# Fitting a nanobody to a rhamnosidase-domain protein

The nanobody in this tutorial covers a loop-rich surface of the alpha-L-rhamnosidase C-terminal domain-containing protein from Sphagnurus paluster. A run of leucine, isoleucine and proline crosses the patch, bordered by charged residues, a short strand and both ends of the chain.

Target sequence: MTSYWFPGSQEIVNGQSVRFTTTPKTFCIVSLTAPKNGKLTIQKRLPILPGDEVSLLGPGNGTATALPWTVDSTGKLTVNVPDSAVAAGKFAWAFKVSYKNQ

Starting nanobody: QVQLQESGGGLVQAGESLRLSCAASGGTSSIDVMGWFRQAPGKEREFVASILVGYGRTYAMDFVKGRFTISRDNSKNTLYLQMNSLKPEDTAVYYCAAIRGYYGPDSESRYDYWGQGTQVTVSS

Predicted starting complex, target first:
């Protein structure tokens, strides 16, 4: 069985649900827990390519700032999230992956 | 050790089509991304198109968009570049390349494996 995801699929990250949505030119990762230690980690291969941009949506600075990200040899996505972007009081964190210029 | 072998290059007239192939062998199960690059005489090698293995999501540069299509046959571990409406400026050596393992937003510096290249010459 491949480890691919589908739109609307759910993944458990540290005991919390993570949901995925998609458009023709983007997909979003919605975490119900704040990223810990400045990182969002997803242990699942996602449809992200070199050149794609990751940003955090919502109040504050989320939509304006590209976040560093990597995929390792196991397929784990890691996104570096500055403390200012995590800001206390939010109940969900939506990360947008924007496909390189299509 | 991953090995990549291109084929299908040649001499064609402007407006014609070619299909390039790249056979991958030697530990291909961990390849995450494959791509095509090209290098014209006297120019730097430039990225053309990429495909995400598994999901099949593709990206192609604007200068070939609508004319070139990248695809992969998963059962044969073979990458293709269908090149339509060829122009003399498409003349170059075309290279197949692959990313195995770690990658990020920098697309060109992460290709670790390269084929020997196949020449495409488009005459007017």
């Amino acid at each position: 069985m491949t480890s691919y995801w589908f739109p609307g699929s759910q993944e458990i990250v540290n005991g919390q649900s993570v949901r995925f949505t998609t458009t023709p030119k983007t997909f979003c990762i919605v975490s119900l827990t704040a990223p810990k230690n400045g990182k969002l980690t997803i242990q699942k291969r996602l449809p992200i390519l070199p050149g794609d941009e990751v940003s955090l949506l919502g109040p504050g600075n989320g939509t304006a700032t590209a976040l560093p990200w990597t995929v390792d040899s196991t397929g784990k996505l890691t996104v570096n999230v500055p403390d200012s972007a995590v800001a206390a009081g939010k109940f969900a964190w939506a990360f947008k992956v924007s496909y390189k210029n299509q | 050790q991953v090995q990549l072998q291109e084929s299908g290059g040649g001499l064609v007239q402007a407006g014609e089509s070619l299909r390039l192939s790249c056979a991958a062998s030697g530990g291909t199960s961990s390849i995450d991304v494959m791509g095509w690059f090209r290098q014209a005489p006297g120019k730097e090698r430039e990225f053309v198109a990429s495909i995400l293995v598994g999901y099949g999501r593709t990206y192609a540069m604007d200068f070939v968009k609508g004319r070139f299509t990248i695809s992969r046959d998963n059962s044969k571990n073979t990458l293709y570049l269908q090149m339509n409406s060829l122009k003399p400026e498409d003349t170059a050596v075309y290279y197949c390349a692959a990313i195995r393992g770690y990658y990020g937003p920098d697309s060109e510096s992460r290709y670790d494996y390269w084929g020997q290249g196949t020449q495409v010459t488009v005459s007017s």

All structures here are computer models, and all outcomes are predictions drawn from them, not measurements. Numbering is sequential along each chain and follows no antibody scheme.

The binder has three recognition loops, CDR1 to CDR3. At the start, CDR1 reaches target R45, CDR2 and CDR3 share the target's central loop around P47 to G51, and CDR3 also meets the target strand W69 to D72. Each candidate mutates the baseline, the best binder so far.

## Around the central loop

Binder R57 forms a salt bridge with target D52, hydrogen-bonds to the backbone of target P47 and rests against target L49 and Y99. What does R57W do?

Result: A large predicted loss, with no reliable placement of the binder. Tryptophan offers broad nonpolar surface but no positive charge, so losing the salt bridge is a likely cause.

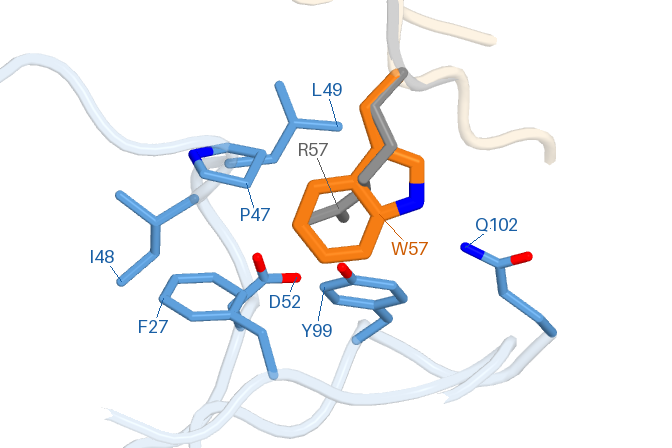
R57W overlaid on the baseline pose, with the old side chain gray, the new one orange, and target residues including P47, D52 and Y99 blue. Dashes in these pictures mark polar contacts in a single prediction; the description keeps to bonds found in a majority of the models.

Binder I99 only grazes target P50. How does the polar replacement I99Q fare?

Result: It ranks far worse, and the modeled complex becomes uncertain. The contacts do not explain this; isoleucine may help hold CDR3 in shape.

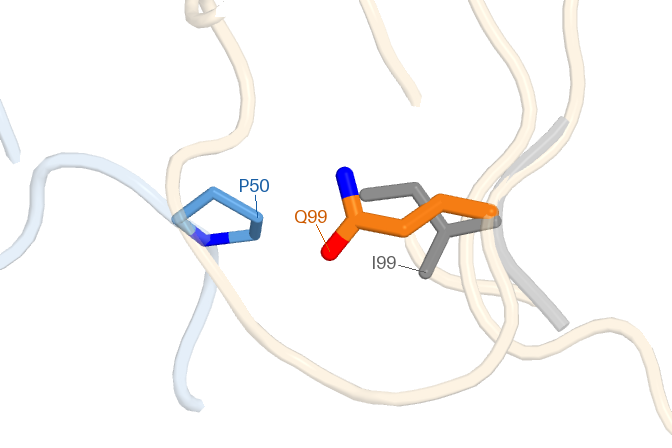
I99Q overlaid on the baseline pose, beside target P50.

## The strand and the neighboring loop

Binder Y102 lies against target T70 and D72. What follows from the smaller ring of Y102H?

Result: A predicted gain, and this candidate becomes the baseline. H102 keeps only the contact with target D72, while binder Y55 loses touch with target Y4. Histidine may suit the acidic neighbor better, though no new bond accounts for the gain.

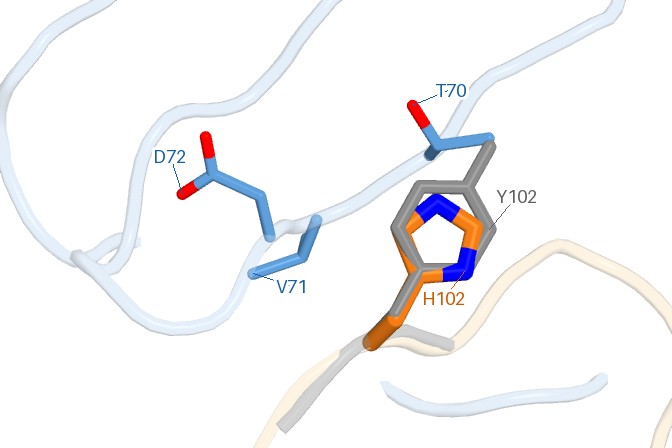
Y102H beside target T70, V71 and D72.

Binder Y59 touches target K100 and N101, and binder I99 grazes target P50. Binder Y103 nestles among target I48, L49, P50, W69 and V71, hydrogen-bonding to the I48 and V71 backbones. What happens with Y59S, I99V and Y103Q together?

Result: The candidate ranks far worse. S59 only brushes the target, V99 makes no lasting contact, and Q103 retreats to target T70. Binder H102 shifts onto the central loop, and binder P105 loses its contacts. Removing the tyrosine rings plausibly matters, but the effects cannot be separated.

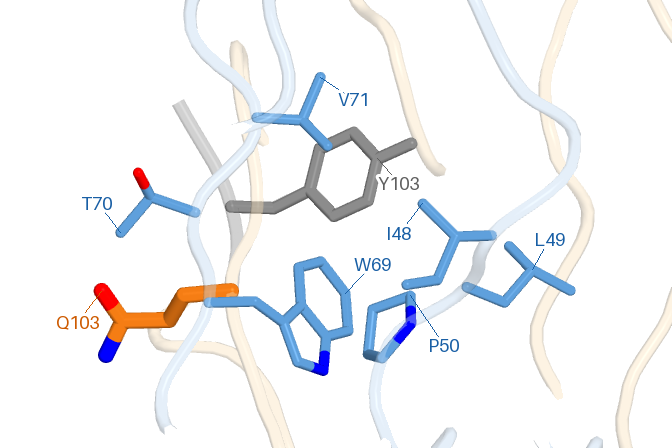
Y103Q with target I48 to P50 and W69 to V71.

Binder L52 sits against the nonpolar side chains of target P47 and L49. How does L52Q compare?

Result: It ranks worse. Q52 keeps those contacts and hydrogen-bonds to the backbone of target L46, while binder Y55 gains contact with target R45 and L46. Burying an amide probably costs more in lost hydration than the new bonds repay.

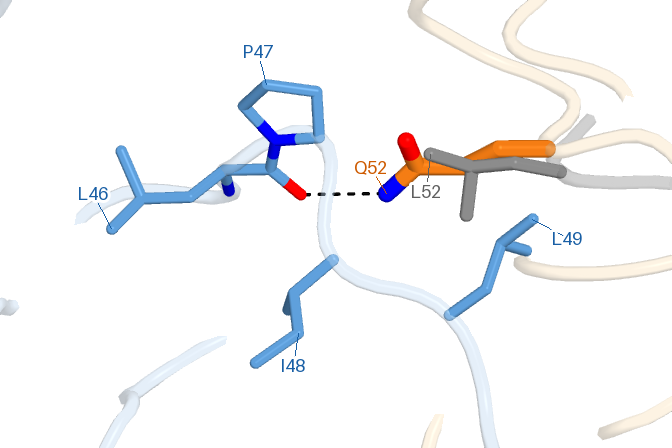
L52Q against target L46 to L49.

Binder Y103 spans the target's central loop and strand, bonding to the backbone of each. What does Y103N do alone?

Result: The predicted loss is large, and no dependable binding arrangement emerges. Asparagine is probably too short and polar to fill the ring's space.

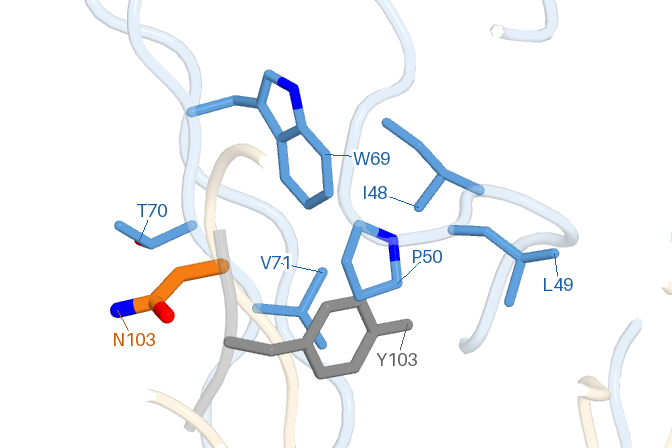
Y103N between target I48 to P50 and W69 to V71.

## The flanks of the central loop

Binder Y55 touches target W5 and P47, and binder H102 meets target D72. Binder P105 leans on target W69 and shares a backbone hydrogen bond with target G51. Where do Y55F, H102Y and P105T leave the design?

Result: It ranks far worse. F55 covers target R45 to P47, Y102 moves to target T70, and T105 hydrogen-bonds to target W69 instead of G51. Undoing the histidine gain may contribute, as may a shifted CDR3 backbone.

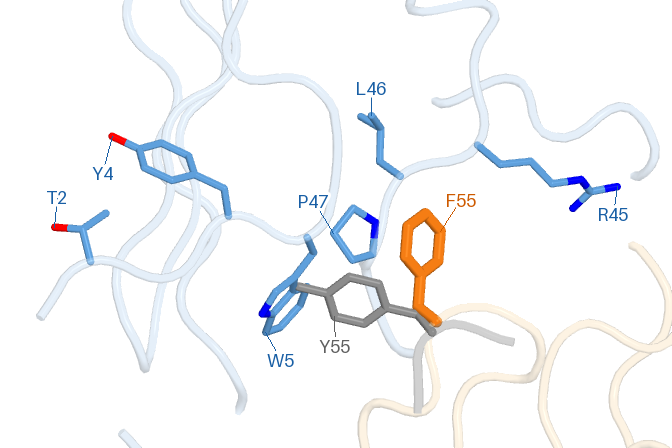
Y55F near target Y4, W5 and R45 to P47.

Binder L52 contacts target P47 and L49, binder G104 skims target P50, G51, W69 and T70, and binder P105 holds target G51 and W69. What comes of L52V, G104V and P105L?

Result: A large predicted loss, with the binder's position unresolved. Glycine permits unusual backbone angles and proline restricts them, so replacing both could distort CDR3. The shorter valine at 52 may also matter.

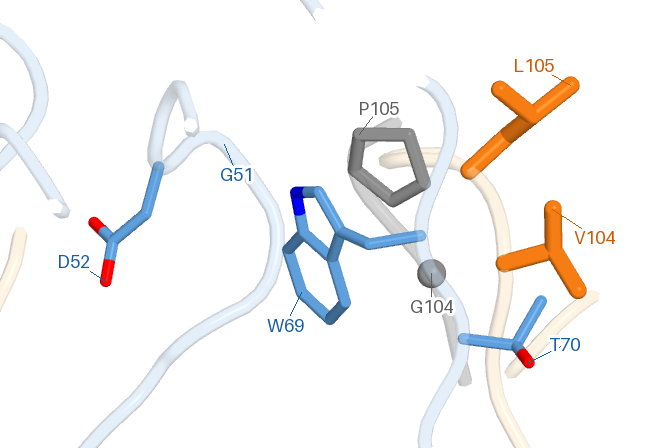
P105L and G104V overlaid on the baseline pose, near target G51, D52, W69 and T70.

Binder Y55 meets target W5 and P47, binder H102 touches target D72, and binder G104 lies lightly between loop and strand. What is the effect of Y55D, H102M and G104W?

Result: This candidate ranks far worse and yields no trustworthy complex. Tryptophan may crowd the glycine's space, and aspartate brings charge to a nonpolar patch, but neither is tested alone.

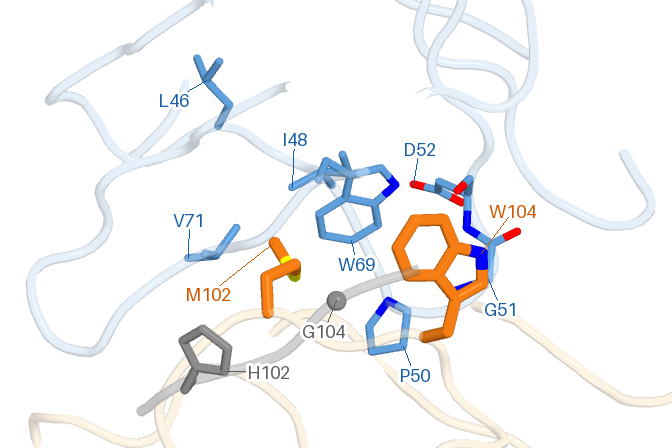
G104W and H102M overlaid on the baseline pose, near target I48, P50, W69 and V71.

Binder D32 makes a salt bridge with target R45, binder Y55 touches target W5 and P47, and binder S107 brushes target P50, G51 and K100. How do D32N, Y55F and S107P fare?

Result: The candidate ranks better, and all three mutations join the baseline. N32 hydrogen-bonds to target R45, F55 spreads across target Y4, W5 and R45 to P47, and P107 settles on target G51. Binder R57 and Y59 add contact with target P47 and G51 respectively, while binder V33 leaves target L49. Closer nonpolar packing and a stiffer CDR3 are plausible reasons, but the credit belongs to the set.

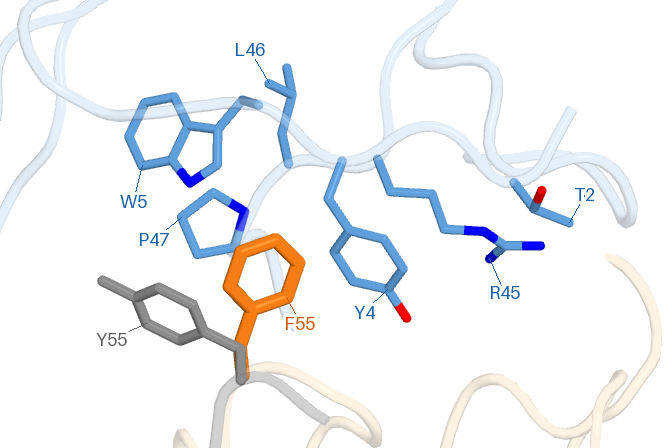
Y55F among target Y4, W5 and R45 to P47.

## The patch at target P47 and L49

Binder L52 still rests on target P47 and L49. What does L52N, an amide shorter than glutamine, do here?

Result: A predicted loss. N52 hydrogen-bonds to the backbones of target L46 and I48 but gives up target P47, and the contacts just gained by binder R57 and Y59 disappear. As with glutamine, added hydrogen bonds seem a poor trade for leucine's nonpolar fit.

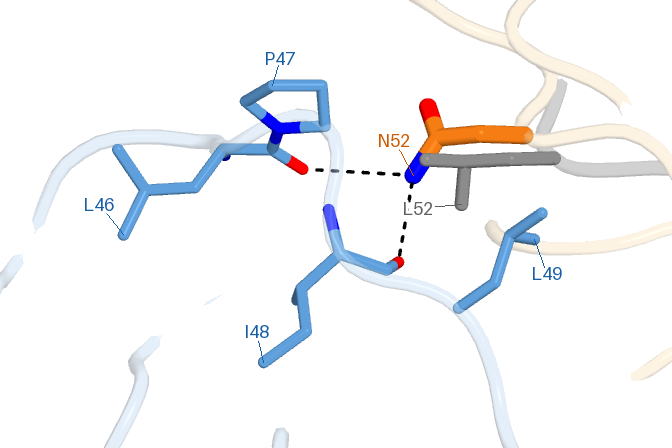
L52N beside target L46 to L49.

With binder L52 on that patch, binder H102 contacts target D72 and binder D106 skims target P50 and G51. What if L52N comes with H102Y and D106T?

Result: The combination ranks worse than the baseline. N52 makes the same backbone bonds and now keeps target P47, while Y102 and T106 touch what their predecessors did. This suggests the trouble with asparagine goes beyond a missing contact.

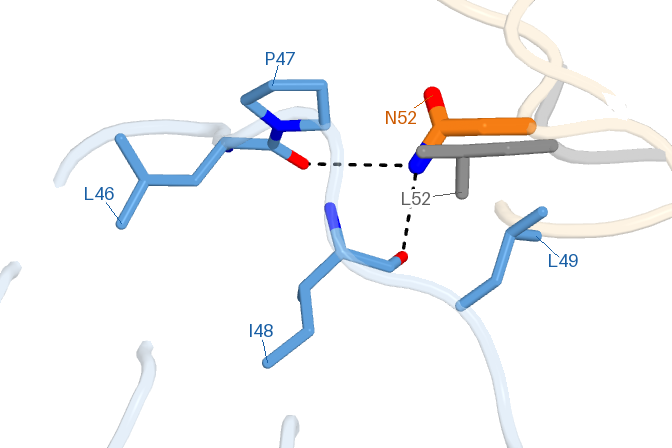
L52N with target L46, P47, I48 and L49.

Binder L52 and F55 together cover target Y4, W5, R45 to P47 and L49, while binder H102 meets target D72. How does the design respond to L52D, F55K and H102L?

Result: The predicted loss is large. The new aspartate hydrogen-bonds to target Y4, K55 retains only target Y4 and P47, and L102 touches target T70 and D72. Partly burying charges on this nonpolar surface is probably costly.

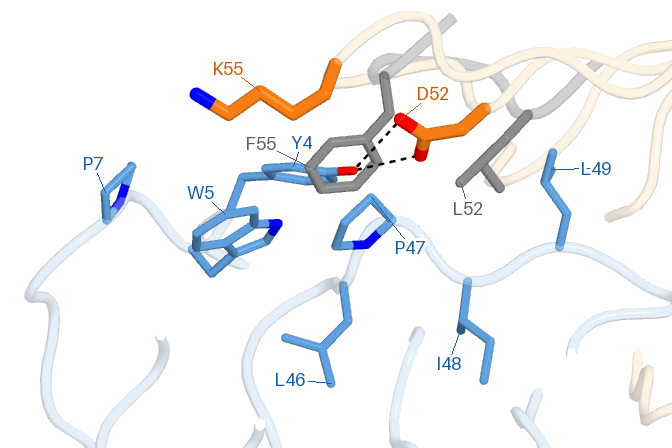
F55K and L52D near target Y4, W5, P47 and L49.

Binder I51 grazes target L49, binder L52 covers target P47 and L49, and binder Y103 bridges loop and strand. What about I51V, L52N and Y103S?

Result: Together they rank far worse. V51 stays marginal, N52 bonds to the backbone of target I48, and S103 reaches only target T70. Binder H102 swings toward target P50, as it does alongside Y103Q, possibly into space the tyrosine vacates.

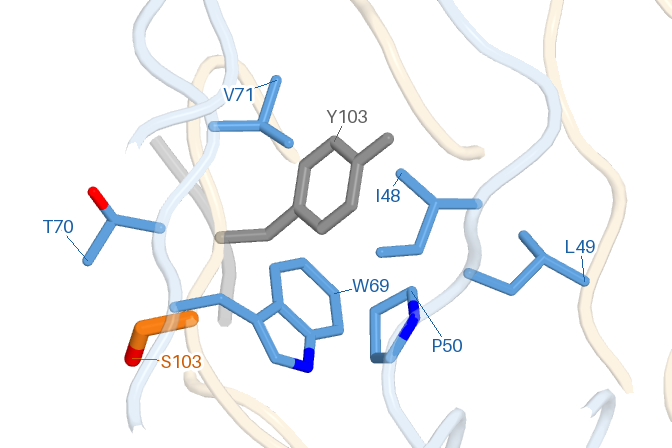
Y103S with target I48 to P50 and W69 to V71.

Binder V33 touches target P50, binder L52 sits on target P47 and L49, and binder G101 brushes target D72 and S73. What do V33T, L52F and G101E bring?

Result: A large predicted loss, with the binder docked differently. T33 has no stable contact, F52 lies against target W5, L46 and P47, and the E101 backbone bonds to target R45. Phenylalanine may be too bulky for leucine's place, though any of the three could drive the move.

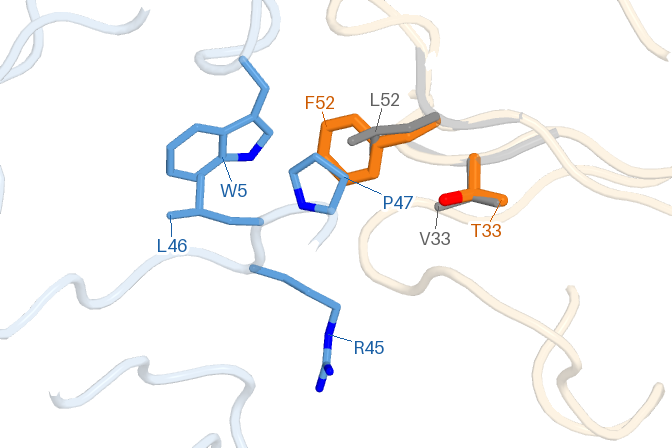
L52F and V33T near target W5 and R45 to P47, with the old binder overlaid on the new pose.

## The charged ends of the central loop

Binder N32 hydrogen-bonds to target R45, and binder I51 grazes target L49. Binder R57 pairs with target D52 while lying along target P47, L49 and Y99. How do N32Q, I51L and R57Y rank?

Result: Far worse, and the binder cannot be placed with confidence. The parallel with R57W points to the missing arginine, although the other mutations may contribute.

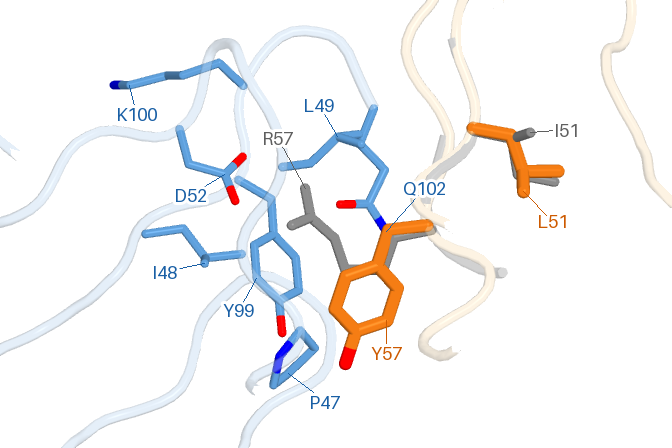
R57Y and I51L overlaid on the baseline pose, near target P47, L49, D52 and Y99.

Binder F55 covers the patch around target W5 and P47, binder R57 pairs with target D52, and binder S109 touches target P50. What changes with F55Q, R57N and S109F?

Result: The design takes a large predicted loss. Q55 hydrogen-bonds to target W5 and the target R45 backbone, but N57 makes only glancing contact and F109 has no steady partner. The new bonds apparently cannot replace the salt bridge and lost packing.

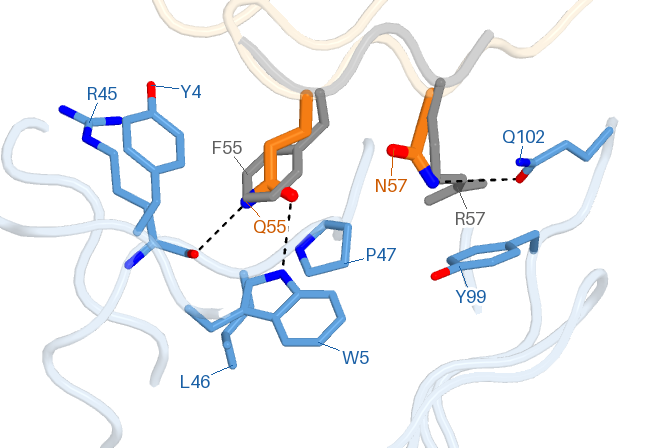
F55Q and R57N with target Y4, W5, R45, P47 and Y99.

Binder N32 bonds to target R45, binder Y103 lies among target L49, P50, W69 and V71, and binder P105 meets target G51 and W69. Where do N32A, Y103R and P105S lead?

Result: The candidate ranks far worse. A32 loses contact, while S105 keeps proline's partners and adds a backbone bond to target W69. R103 preserves the hydrogen bonds to target I48 and V71 but leaves target L49 and W69, which suggests that tyrosine's ring matters beyond its bonds.

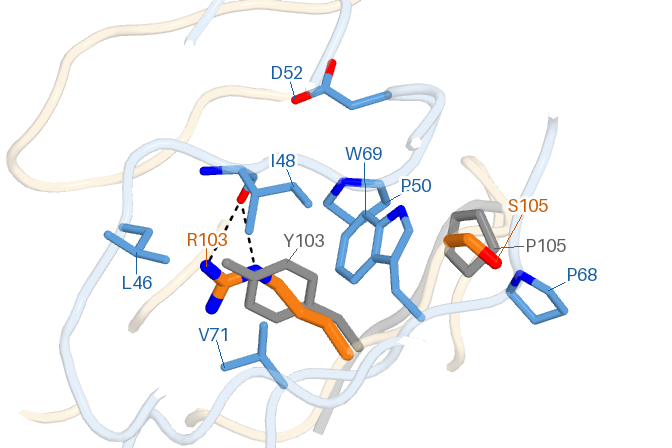
Y103R and P105S near target I48, P50, W69 and V71.

## The whole interface

The best design carries D32N, Y55F, Y102H and S107P. It ranks far better than the start, and its predicted interface is moderately confident.

Best sequence: QVQLQESGGGLVQAGESLRLSCAASGGTSSINVMGWFRQAPGKEREFVASILVGFGRTYAMDFVKGRFTISRDNSKNTLYLQMNSLKPEDTAVYYCAAIRGHYGPDPESRYDYWGQGTQVTVSS

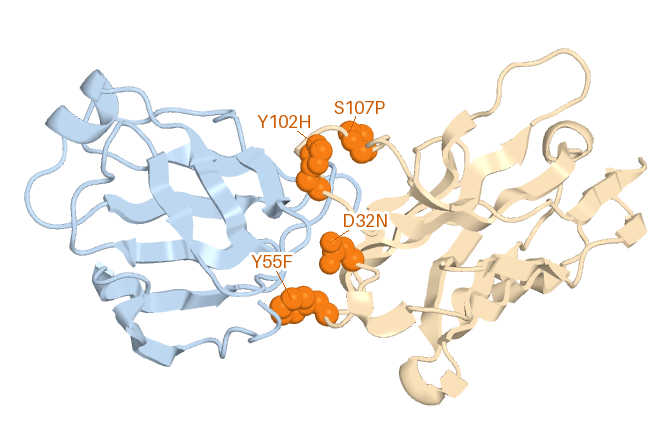
The final complex, with the target pale blue, the binder pale orange and side chains that differ from the start as orange spheres.

The predictions favor a binder that covers the target's central loop with well-fitted nonpolar surface. Single mutations give the clearest support to three binder residues: R57, pairing a positive charge with target D52; Y103, laying an aromatic ring between loop and strand; and L52, setting a medium-sized hydrophobic side chain on target P47 and L49. Binder I99 also appears worth keeping despite its slight contact.

At the binder's edges, histidine is favored over tyrosine at 102. N32, F55 and P107 are supported as a group, and the case for keeping G104 and P105 likewise rests on combined mutations. The predictions discourage polar or charged side chains at binder position 52, charges at 55, and removal of the arginine at 57 or the ring at 103. On this modeled surface, extra hydrogen bonds are a poor substitute for nonpolar fit.